Edits to a minibinder against a VapC family toxin

The target is a type II toxin-antitoxin system VapC family toxin from Myxococcota.

Target sequence: MRIVLDAGALIALERRDKRLWSVLKLAATRRDDVLVPSTVVAQVWRGTRRQASLARALDQCVITGFDGMARDVGLLCGRTRTTDICDAHVALVATRSGDILYTGDPDDLEPLIAVCSGAAPVILPC

Starting binder sequence: GEEEEEKEERRAIRIFYEFLAEFGEEANDSSSKSSKEYLEEFREYAKENGVPEDAIEEFEDEFKEILDELRQ

The predicted pose of the binder on its target:
């Protein structure tokens, strides 16, 4: 399994949400990949001491690069008339590489995922 | 066959991730539900989502072991 996290999922991990930490422990035990788009890291990372739990969570994740996807993100934004490059990056990572997407706002991600080519992930709120 | 069994296995694993997302607070809180009670709820959830009982039974020991680790 490959599991994709958006900013809402990272915020939940920072707050020590038991549901999301259980998901990380299951993934570690099964050796499933947990993918975080690099733009999502930029959305939430501030380098504060309160982020120690988030830092530990990110150490268990594969950070998915933006540079190779930059033009595709731009095309998705143009096609859907959004300026939210981070949500577009999430949608592309999720449809290209994800089996499951944990998102803080499924309503924002579903329209972007619907226009992506590739298999839609199972979208789970957090 | 083997292809169908592999698809059912992947479905069971996906359902477990879904169950944890919906009911993960109880997974970490043995004071609210025993591990046995929590696993019984997983079995019912998996059946409702069309997971064959054979696939559930095959992975039940693995899921119990993971749950016990979560509750440490």
């Amino acid at each position: 399994m490959r599991i994709v996290l958006d900013a809402g999922a990272l915020i939940a991990l920072e707050r020590r949400d038991k549901r999301l930490w259980s998901v990380l422990k299951l993934a570690a035990t099964r050796r499933d990949d947990v993918l975080v788009p690099s733009t999502v890291v930029a959305q939430v990372w501030r380098g504060t001491r309160r982020q120690a739990s988030l830092a530990r969570a990110l150490d268990q994740c594969v950070i998915t690069g933006f540079d190779g996807m930059a033009r595709d993100v731009g095309l998705l934004c143009g096609r859907t008339r959004t300026t939210d490059i981070c949500d577009a990056h999430v949608a592309l990572v999720a449809t290209r590489s994800g089996d499951i997407l944990y998102t803080g706002d499924p309503d924002d991600l579903e329209p972007l995922i619907a226009v992506c080519s590739g298999a839609a992930p199972v979208i789970l709120p957090c | 066959g083997e292809e169908e069994e592999e698809k059912e296995e992947r479905r069971a694993i996906r359902i477990f991730y879904e169950f944890l997302a919906e009911f993960g607070e109880e997974a970490n809180d043995s004071s609210s539900k025993s591990s046995k009670e929590y696993l019984e709820e997983f079995r019912e959830y998996a059946k409702e989502n069309g997971v064959p009982e054979d696939a559930i039974e095959e992975f039940e020991d693995e899921f119990k072991e993971i749950l016990d680790e979560l509750r440490q």

All structures and changes in binding described here are computed predictions, and none has been checked by experiment.

Variant 1 combines Arg14→Pro and Tyr17→Thr in binder helix 1. Arg14 lies against target Met1, Ile100 and Val122, while Tyr17 nestles among target Met1, Ile3, Val23, Leu26, Ala27 and Ile100 and hydrogen-bonds to Asp32. The predicted verdict is detrimental, so the starting design remains the current lead. The variant cannot be placed reliably on the target. Proline may distort the helix and threonine cannot fill the space of a ring, but their effects are not separated.

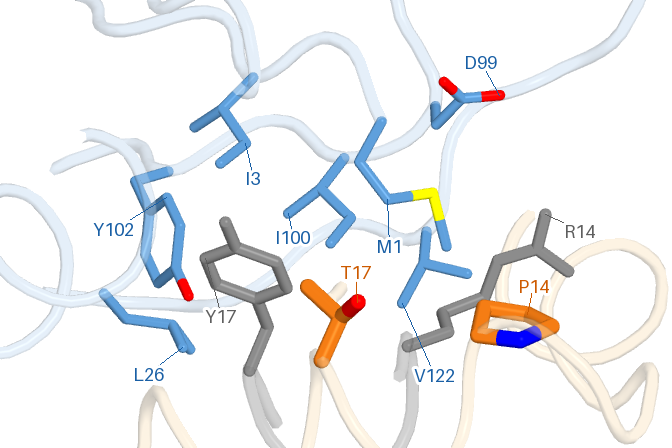
Arg14→Pro and Tyr17→Thr laid onto the earlier pose near target Met1, Ile3, Leu26 and Ile100, with old side chains gray, new ones orange and target residues blue. Each close-up shows one of several predicted models, with close polar atoms joined by dashes; some don't hold up in repeat predictions, and the text doesn't count them.

Variant 2 carries Glu62→Tyr in helix 3, where the glutamate forms a salt bridge with target Arg30. The modelled grip neither tightens nor loosens, and the edit is dropped. Tyr62 rests against target Leu26, Thr29 and Arg30, so added packing may roughly repay the lost charge pair.

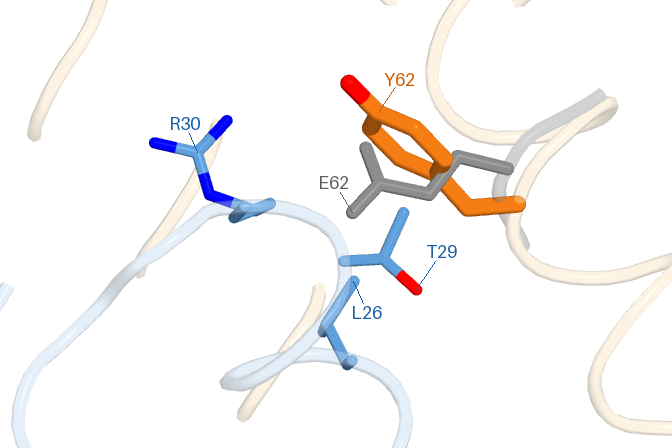
Glu62→Tyr beside target Leu26, Thr29 and Arg30, with the old binder laid onto the new pose.

Variant 3 carries Ala21→His in helix 1. The alanine touches target Tyr102 and Leu124 and has a backbone hydrogen bond to Arg19. The edit is predicted to make the binder stickier, and this variant becomes the current lead. His21 still meets target Tyr102 and Leu124, reaches Cys126 and hydrogen-bonds to the backbone of Pro125. The imidazole probably fills room beside the target's C-terminus that a methyl group leaves empty.

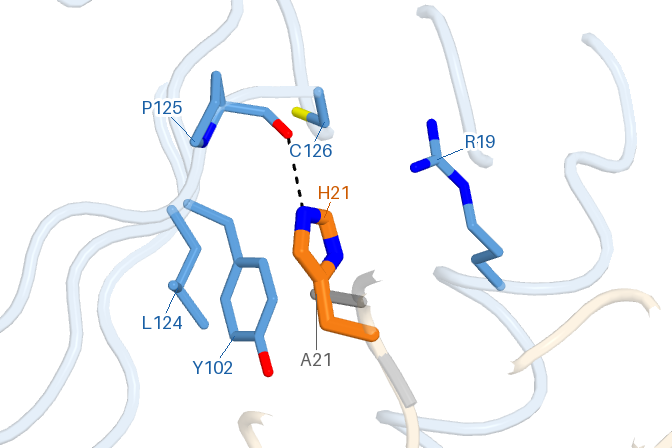
Ala21→His with target Arg19, Tyr102, Leu124, Pro125 and Cys126.

Variant 4 carries Glu65→Gly, at a helix 3 position with no lasting target contact. The edit is computed to be inconsequential and is not kept. Glycine makes no steady contact either, and although it tends to weaken helices, this site appears to tolerate it.

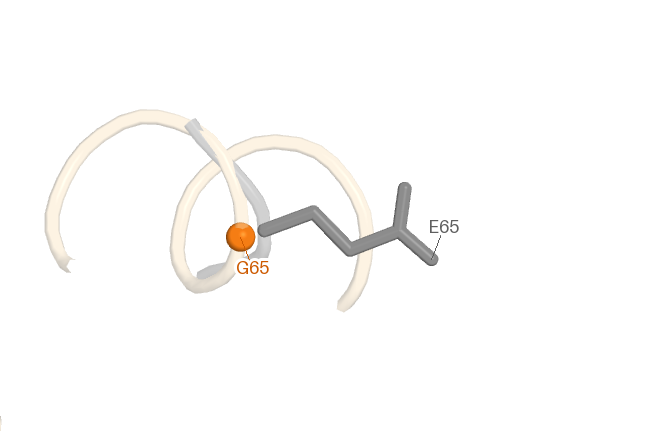
Glu65→Gly, with no target residue near enough to be drawn.

Variant 5 carries Ile66→Gln in helix 3, replacing a side chain that sits against target Leu26 and Thr29. The predicted grip loosens, and the current lead stands. Gln66 touches the same residues and also target Arg30, but a polar amide is probably a poorer partner for Leu26 than a hydrocarbon side chain.

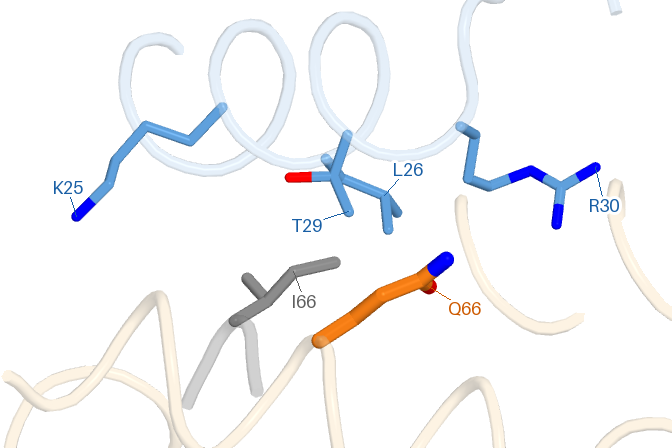
Ile66→Gln with target Lys25, Leu26, Thr29 and Arg30.

Variant 6 pairs Phe23→Asn in helix 1 with Ile66→Phe. Phe23 has no persistent target contact, whereas Ile66 meets target Leu26 and Thr29. Together the edits render the binder far stickier in the prediction, and both pass into the current lead. Phe66 lies on target Lys25 and Leu26, Asn23 stays off the interface, and binder Leu20 gains contact with target Val23. A broad ring covering leucine and the aliphatic stem of lysine is a plausible cause, although neither edit is tested alone.

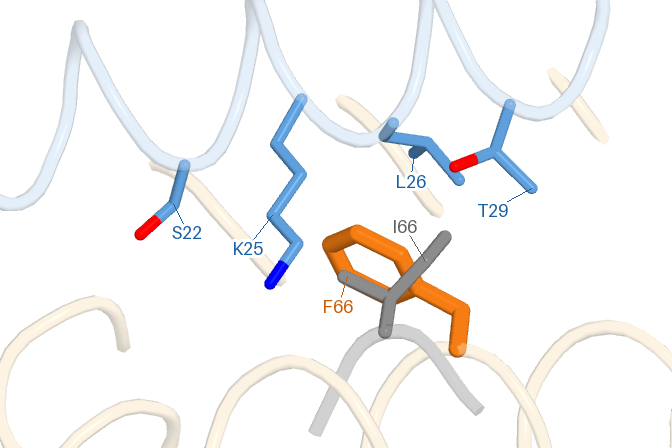
Ile66→Phe with target Ser22, Lys25, Leu26 and Thr29.

Variant 7 carries Phe16→Met in helix 1, where the ring leans on target Leu26. The predicted effect is negligible, and Phe16 is retained. Methionine reaches the same leucine, suggesting that a flexible hydrophobic chain can stand in for the ring here.

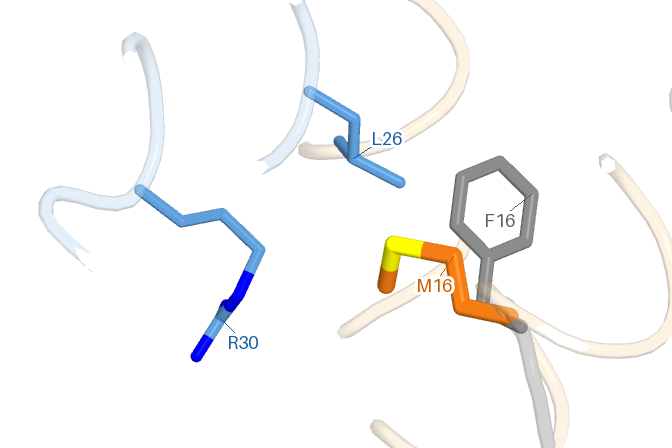
Phe16→Met with target Leu26 and Arg30.

Variant 8 carries Leu20→Val in helix 1. This binder leucine contacts Ser22, Val23 and Leu26 on a target helix. The modelled grip loosens greatly, and the edit is discarded. Val20 keeps target Ser22 and Leu26 but misses Val23, while binder His21 shifts from target Leu124 and Pro125 toward target Arg19 and Leu20. The shorter, β-branched valine probably fits less snugly between the helices, and it is also less suited to a helical backbone.

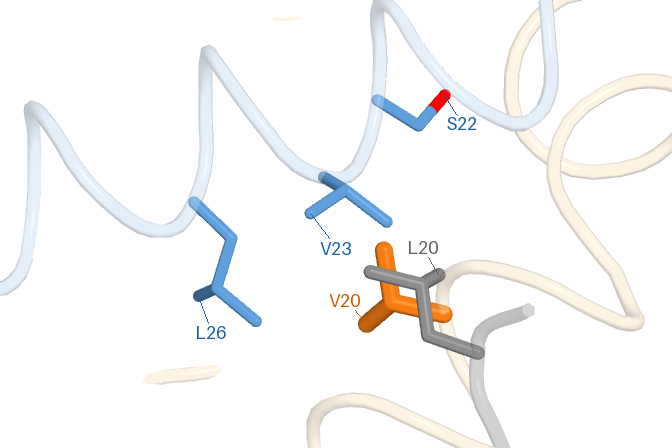
Leu20→Val with target Ser22, Val23 and Leu26.

Variant 9 combines Tyr17→Phe and Leu20→Ile. In the current lead, Tyr17 occupies its largely hydrophobic pocket and hydrogen-bonds to target Asp32 and the Ala27 backbone, while Leu20 touches target Ser22, Val23 and Leu26. The binder is predicted to become far less sticky, and neither edit is kept. Phe17 stays in the pocket without either hydrogen bond, and Ile20 loses target Val23. The missing hydroxyl, the β-branch at position 20 or both could be responsible.

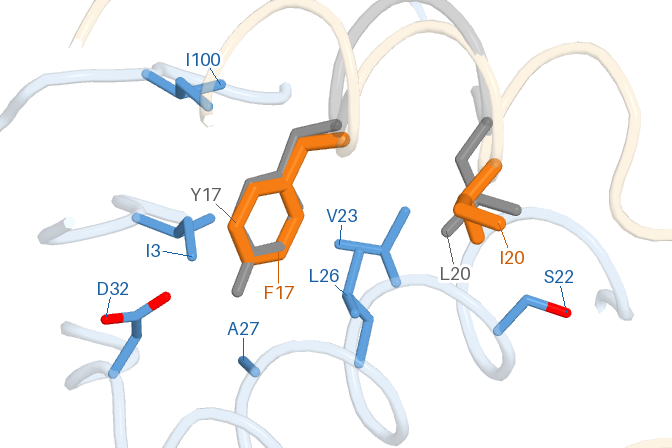
Tyr17→Phe and Leu20→Ile with target Ile3, Ser22, Val23, Leu26, Ala27, Asp32 and Ile100.

Variant 10 applies Tyr17→Thr and Leu20→Asp, replacing the same pocket-filling tyrosine and the leucine that lies along the target helix. The computed verdict is strongly detrimental, and the current lead is unchanged. No dependable bound arrangement emerges, so new contacts cannot be assigned. Removing the ring while bringing a carboxylate toward target Val23 and Leu26 would plausibly disrupt the hydrophobic centre of the interface.

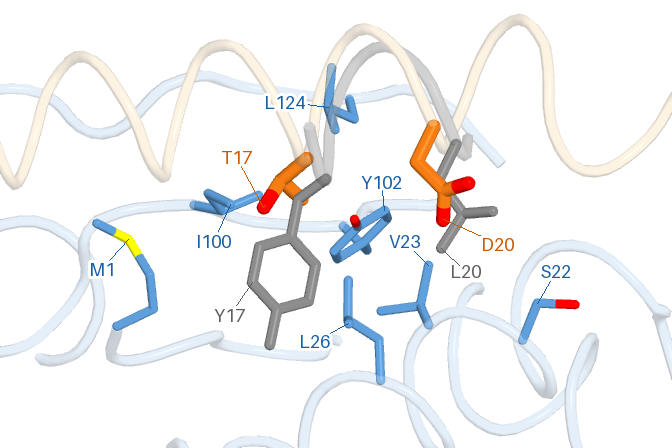
Tyr17→Thr and Leu20→Asp laid onto the earlier pose near target Met1, Ser22, Val23, Leu26 and Ile100.

Variant 11 carries Arg10→Lys in helix 1. The arginine touches target Met1 and forms a salt bridge with Asp99. The predicted grip is about the same, so Arg10 stays. Lysine reproduces both interactions, as might be expected of another long, positively charged side chain.

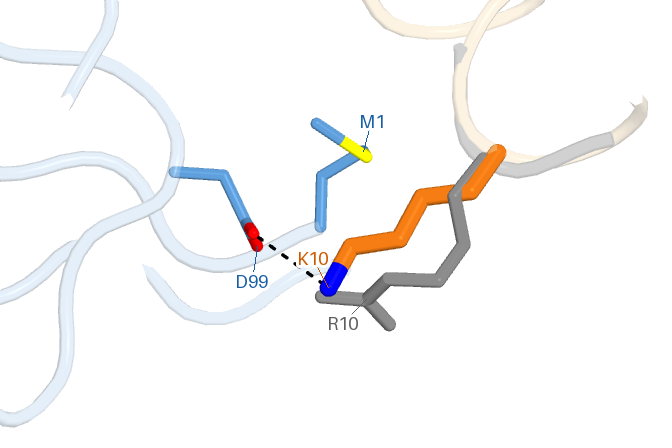
Arg10→Lys with target Met1 and Asp99.

Variant 12 combines Phe16→Leu and Leu20→Val. Both original residues contact target Leu26, and Leu20 also meets target Ser22 and Val23. The pair leaves the modelled binder much less sticky and is set aside. Leu16 still touches target Leu26, whereas Val20 loses Val23 and binder His21 moves as in variant 8. Because valine alone carries a large penalty, it is probably enough to explain this result, and the effect of Leu16 remains unresolved.

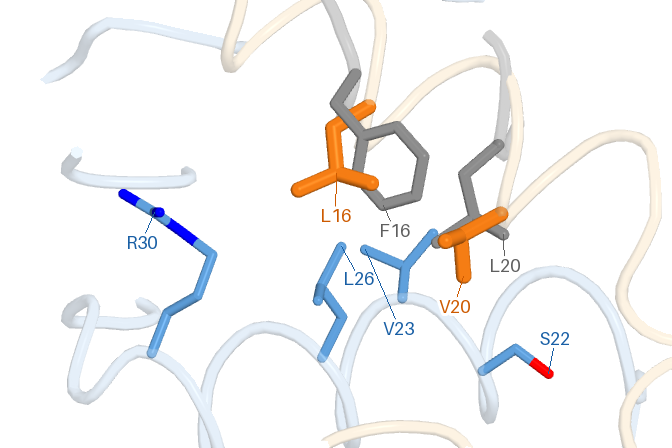
Phe16→Leu and Leu20→Val with target Ser22, Val23, Leu26 and Arg30.

Variant 13 carries Phe66→Tyr, adding a hydroxyl to the ring that covers target Lys25 and Leu26. The edit is predicted to be highly detrimental, and Phe66 is retained. Tyr66 leaves target Lys25 for Thr29 and Arg30, keeping Leu26 and hydrogen-bonding to Arg30, while binder Glu62 loses its packing against that arginine. The hydroxyl's need for a partner may draw the ring out of a better position. Gln66 also reaches Arg30 and fares poorly, which suggests that this site prefers a wholly nonpolar side chain.

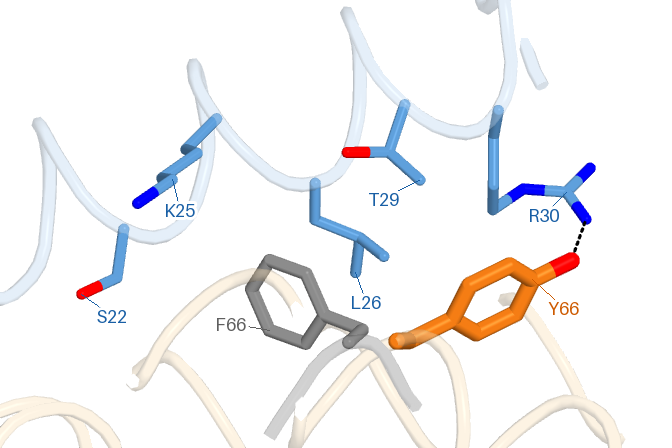
Phe66→Tyr with target Ser22, Lys25, Leu26, Thr29 and Arg30.

Variant 14 carries Leu20→Lys, at the binder position facing target Ser22, Val23 and Leu26. The computed grip weakens sharply, and the edit is rejected. The complex has no trustworthy predicted geometry. A likely reason is the cost of burying a charged amine against a mostly nonpolar patch.

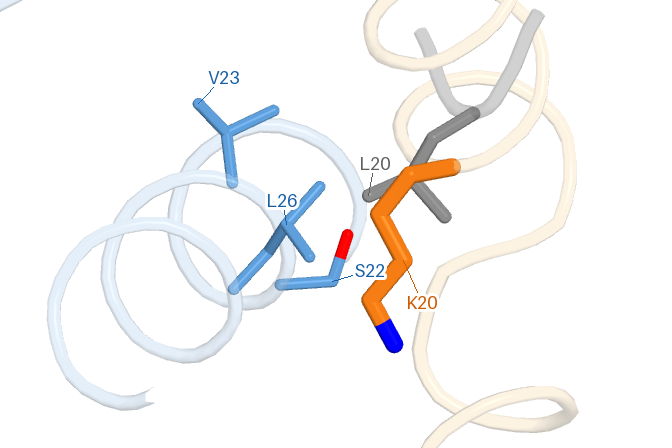
Leu20→Lys with target Ser22, Val23 and Leu26.

Variant 15 carries Arg14→Ile in helix 1, where the arginine lies across target Met1, Ile100 and Val122. The edit is predicted to render the binder stickier and joins the current lead. Ile14 touches the same residues, all hydrophobic, which probably suit a compact nonpolar side chain better than a flexible, charged one. Nearby, binder Tyr17 gains a backbone hydrogen bond to target Tyr102. Binder Leu20 and His21 lose target Val23 and Leu124, respectively, so neither contact seems indispensable.

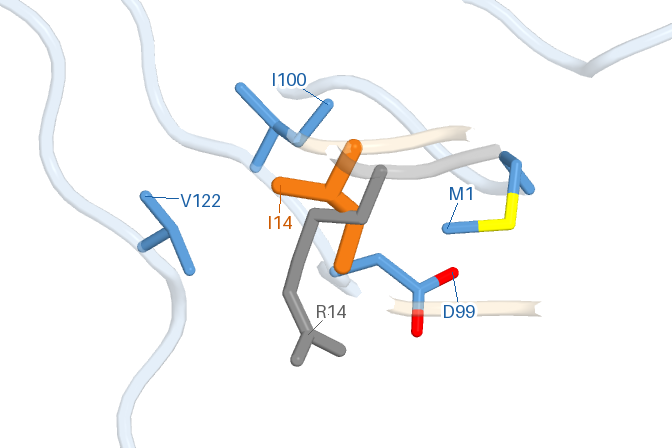
Arg14→Ile with target Met1, Asp99, Ile100 and Val122.

Variant 16 combines Ser35→Asn in helix 2 with Leu70→Val in helix 3. Ser35 has no stable target contact, and Leu70 only grazes target Ser22 and Lys25. The predicted verdict is strongly detrimental, and both edits are dropped. Val70 touches target Lys25 and Asn35 remains off the interface, with some reshuffling around binder Tyr17 and His21. These contacts do not readily explain so large a loss. Valine and asparagine are both poor helix formers, so an effect on the binder's own fold is possible.

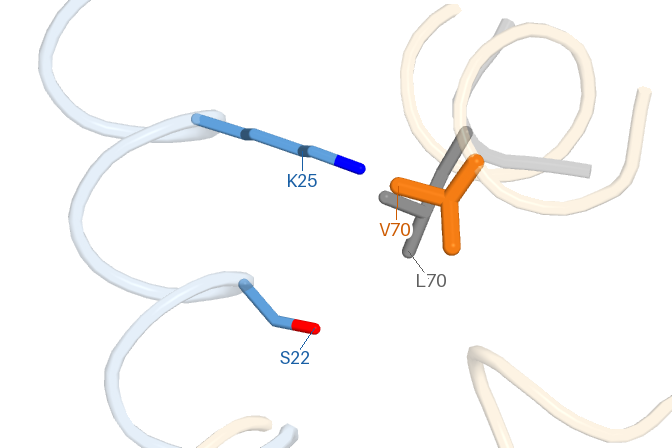
Leu70→Val with target Ser22 and Lys25.

Variant 17 carries Glu22→Gln, at a helix 1 position that does not steadily engage the target. The modelled grip is neither tighter nor looser, and Glu22 stays. Glutamine likewise finds no lasting partner, so the charge here appears to matter little.

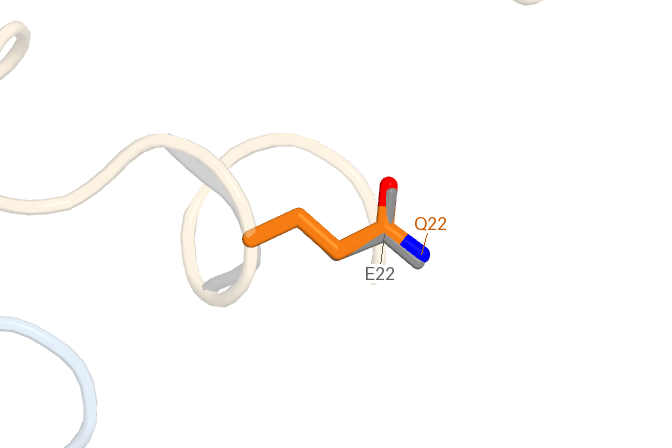
Glu22→Gln, with no target residue close enough to be shown.

Variant 18 combines Leu20→Val and Ser35→Asn. In the current lead, Leu20 rests on target Ser22 and Leu26, and Ser35 lies outside the interface. The binder is expected to be far less sticky, so neither edit is adopted. Val20 keeps both neighbours and Asn35 gains none, but binder Tyr17 loses its hydrogen bond to the backbone of target Ala27. The result agrees with the other Val20 variants and suggests that shape matters even when the partners are unchanged, although Asn35 may contribute.

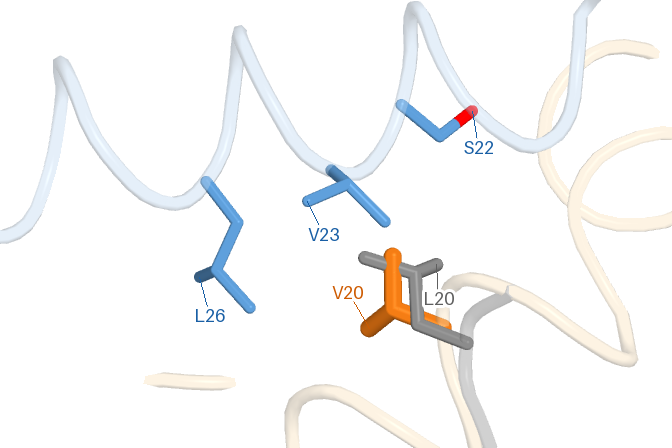
Leu20→Val beside target Ser22, Val23 and Leu26.

Variant 19 combines Arg10→Phe and Glu18→Val in helix 1. Arg10 touches target Met1 and pairs with Asp99, while Glu18 lies against target Leu124. The computed verdict is inconsequential, and the current lead is retained. Phe10 keeps Met1 but gives up the salt bridge, and Val18 still meets Leu124. Either the charge pair adds little, or other changes, such as binder His21 bonding again to the backbone of target Pro125, make up for it.

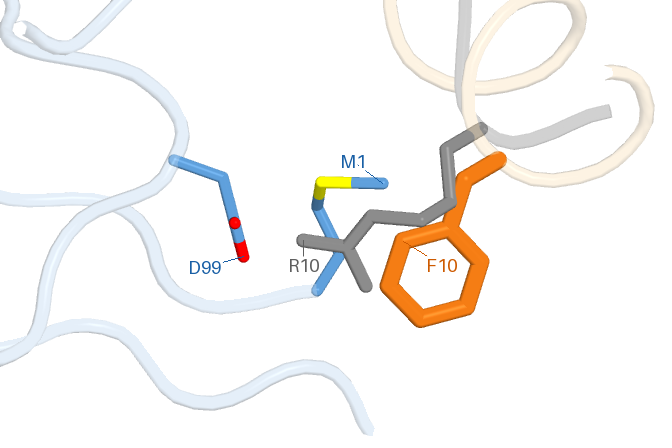
Arg10→Phe with target Met1 and Asp99.

The best design overall is variant 15, which carries Arg14→Ile, Ala21→His, Phe23→Asn and Ile66→Phe. It is predicted to bind far better than the starting design, and its interface is modelled with confidence.

Final binder sequence: GEEEEEKEERRAIIIFYEFLHENGEEANDSSSKSSKEYLEEFREYAKENGVPEDAIEEFEDEFKEFLDELRQ

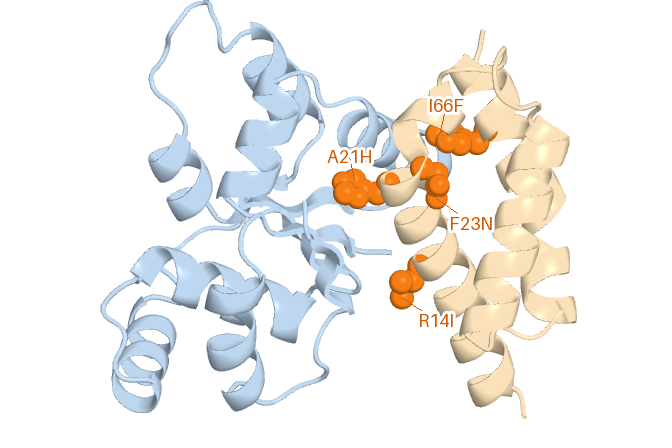
The whole final complex, with the target pale blue, the binder pale orange and the side chains that differ from the start as orange spheres.

The predictions favor a binder that covers the target helix from Ser22 to Arg30 and the adjoining hydrophobic surface of Met1, Ile3, Ile100 and Val122. At the centre, they favor tyrosine at binder position 17, with its ring in the pocket and hydrogen bonds to target Asp32 and Ala27, and leucine at 20. Around these, they favor isoleucine at 14, histidine at 21 near target Tyr102 and Cys126, and phenylalanine at 66 over target Lys25 and Leu26, although Phe66 is seen only alongside Asn23.

Other binder positions appear more forgiving: methionine serves at 16, lysine at 10 and tyrosine at 62, and the edits at 22 and 65 make little difference. The predictions disfavor valine or lysine at 20 and polar groups at 66, even one that gains a hydrogen bond. Replacing Tyr17, or introducing Pro14, Ile20, Asp20, Asn35 or Val70, also accompanies weaker predicted binding, though each of these is tested only in combination with another edit.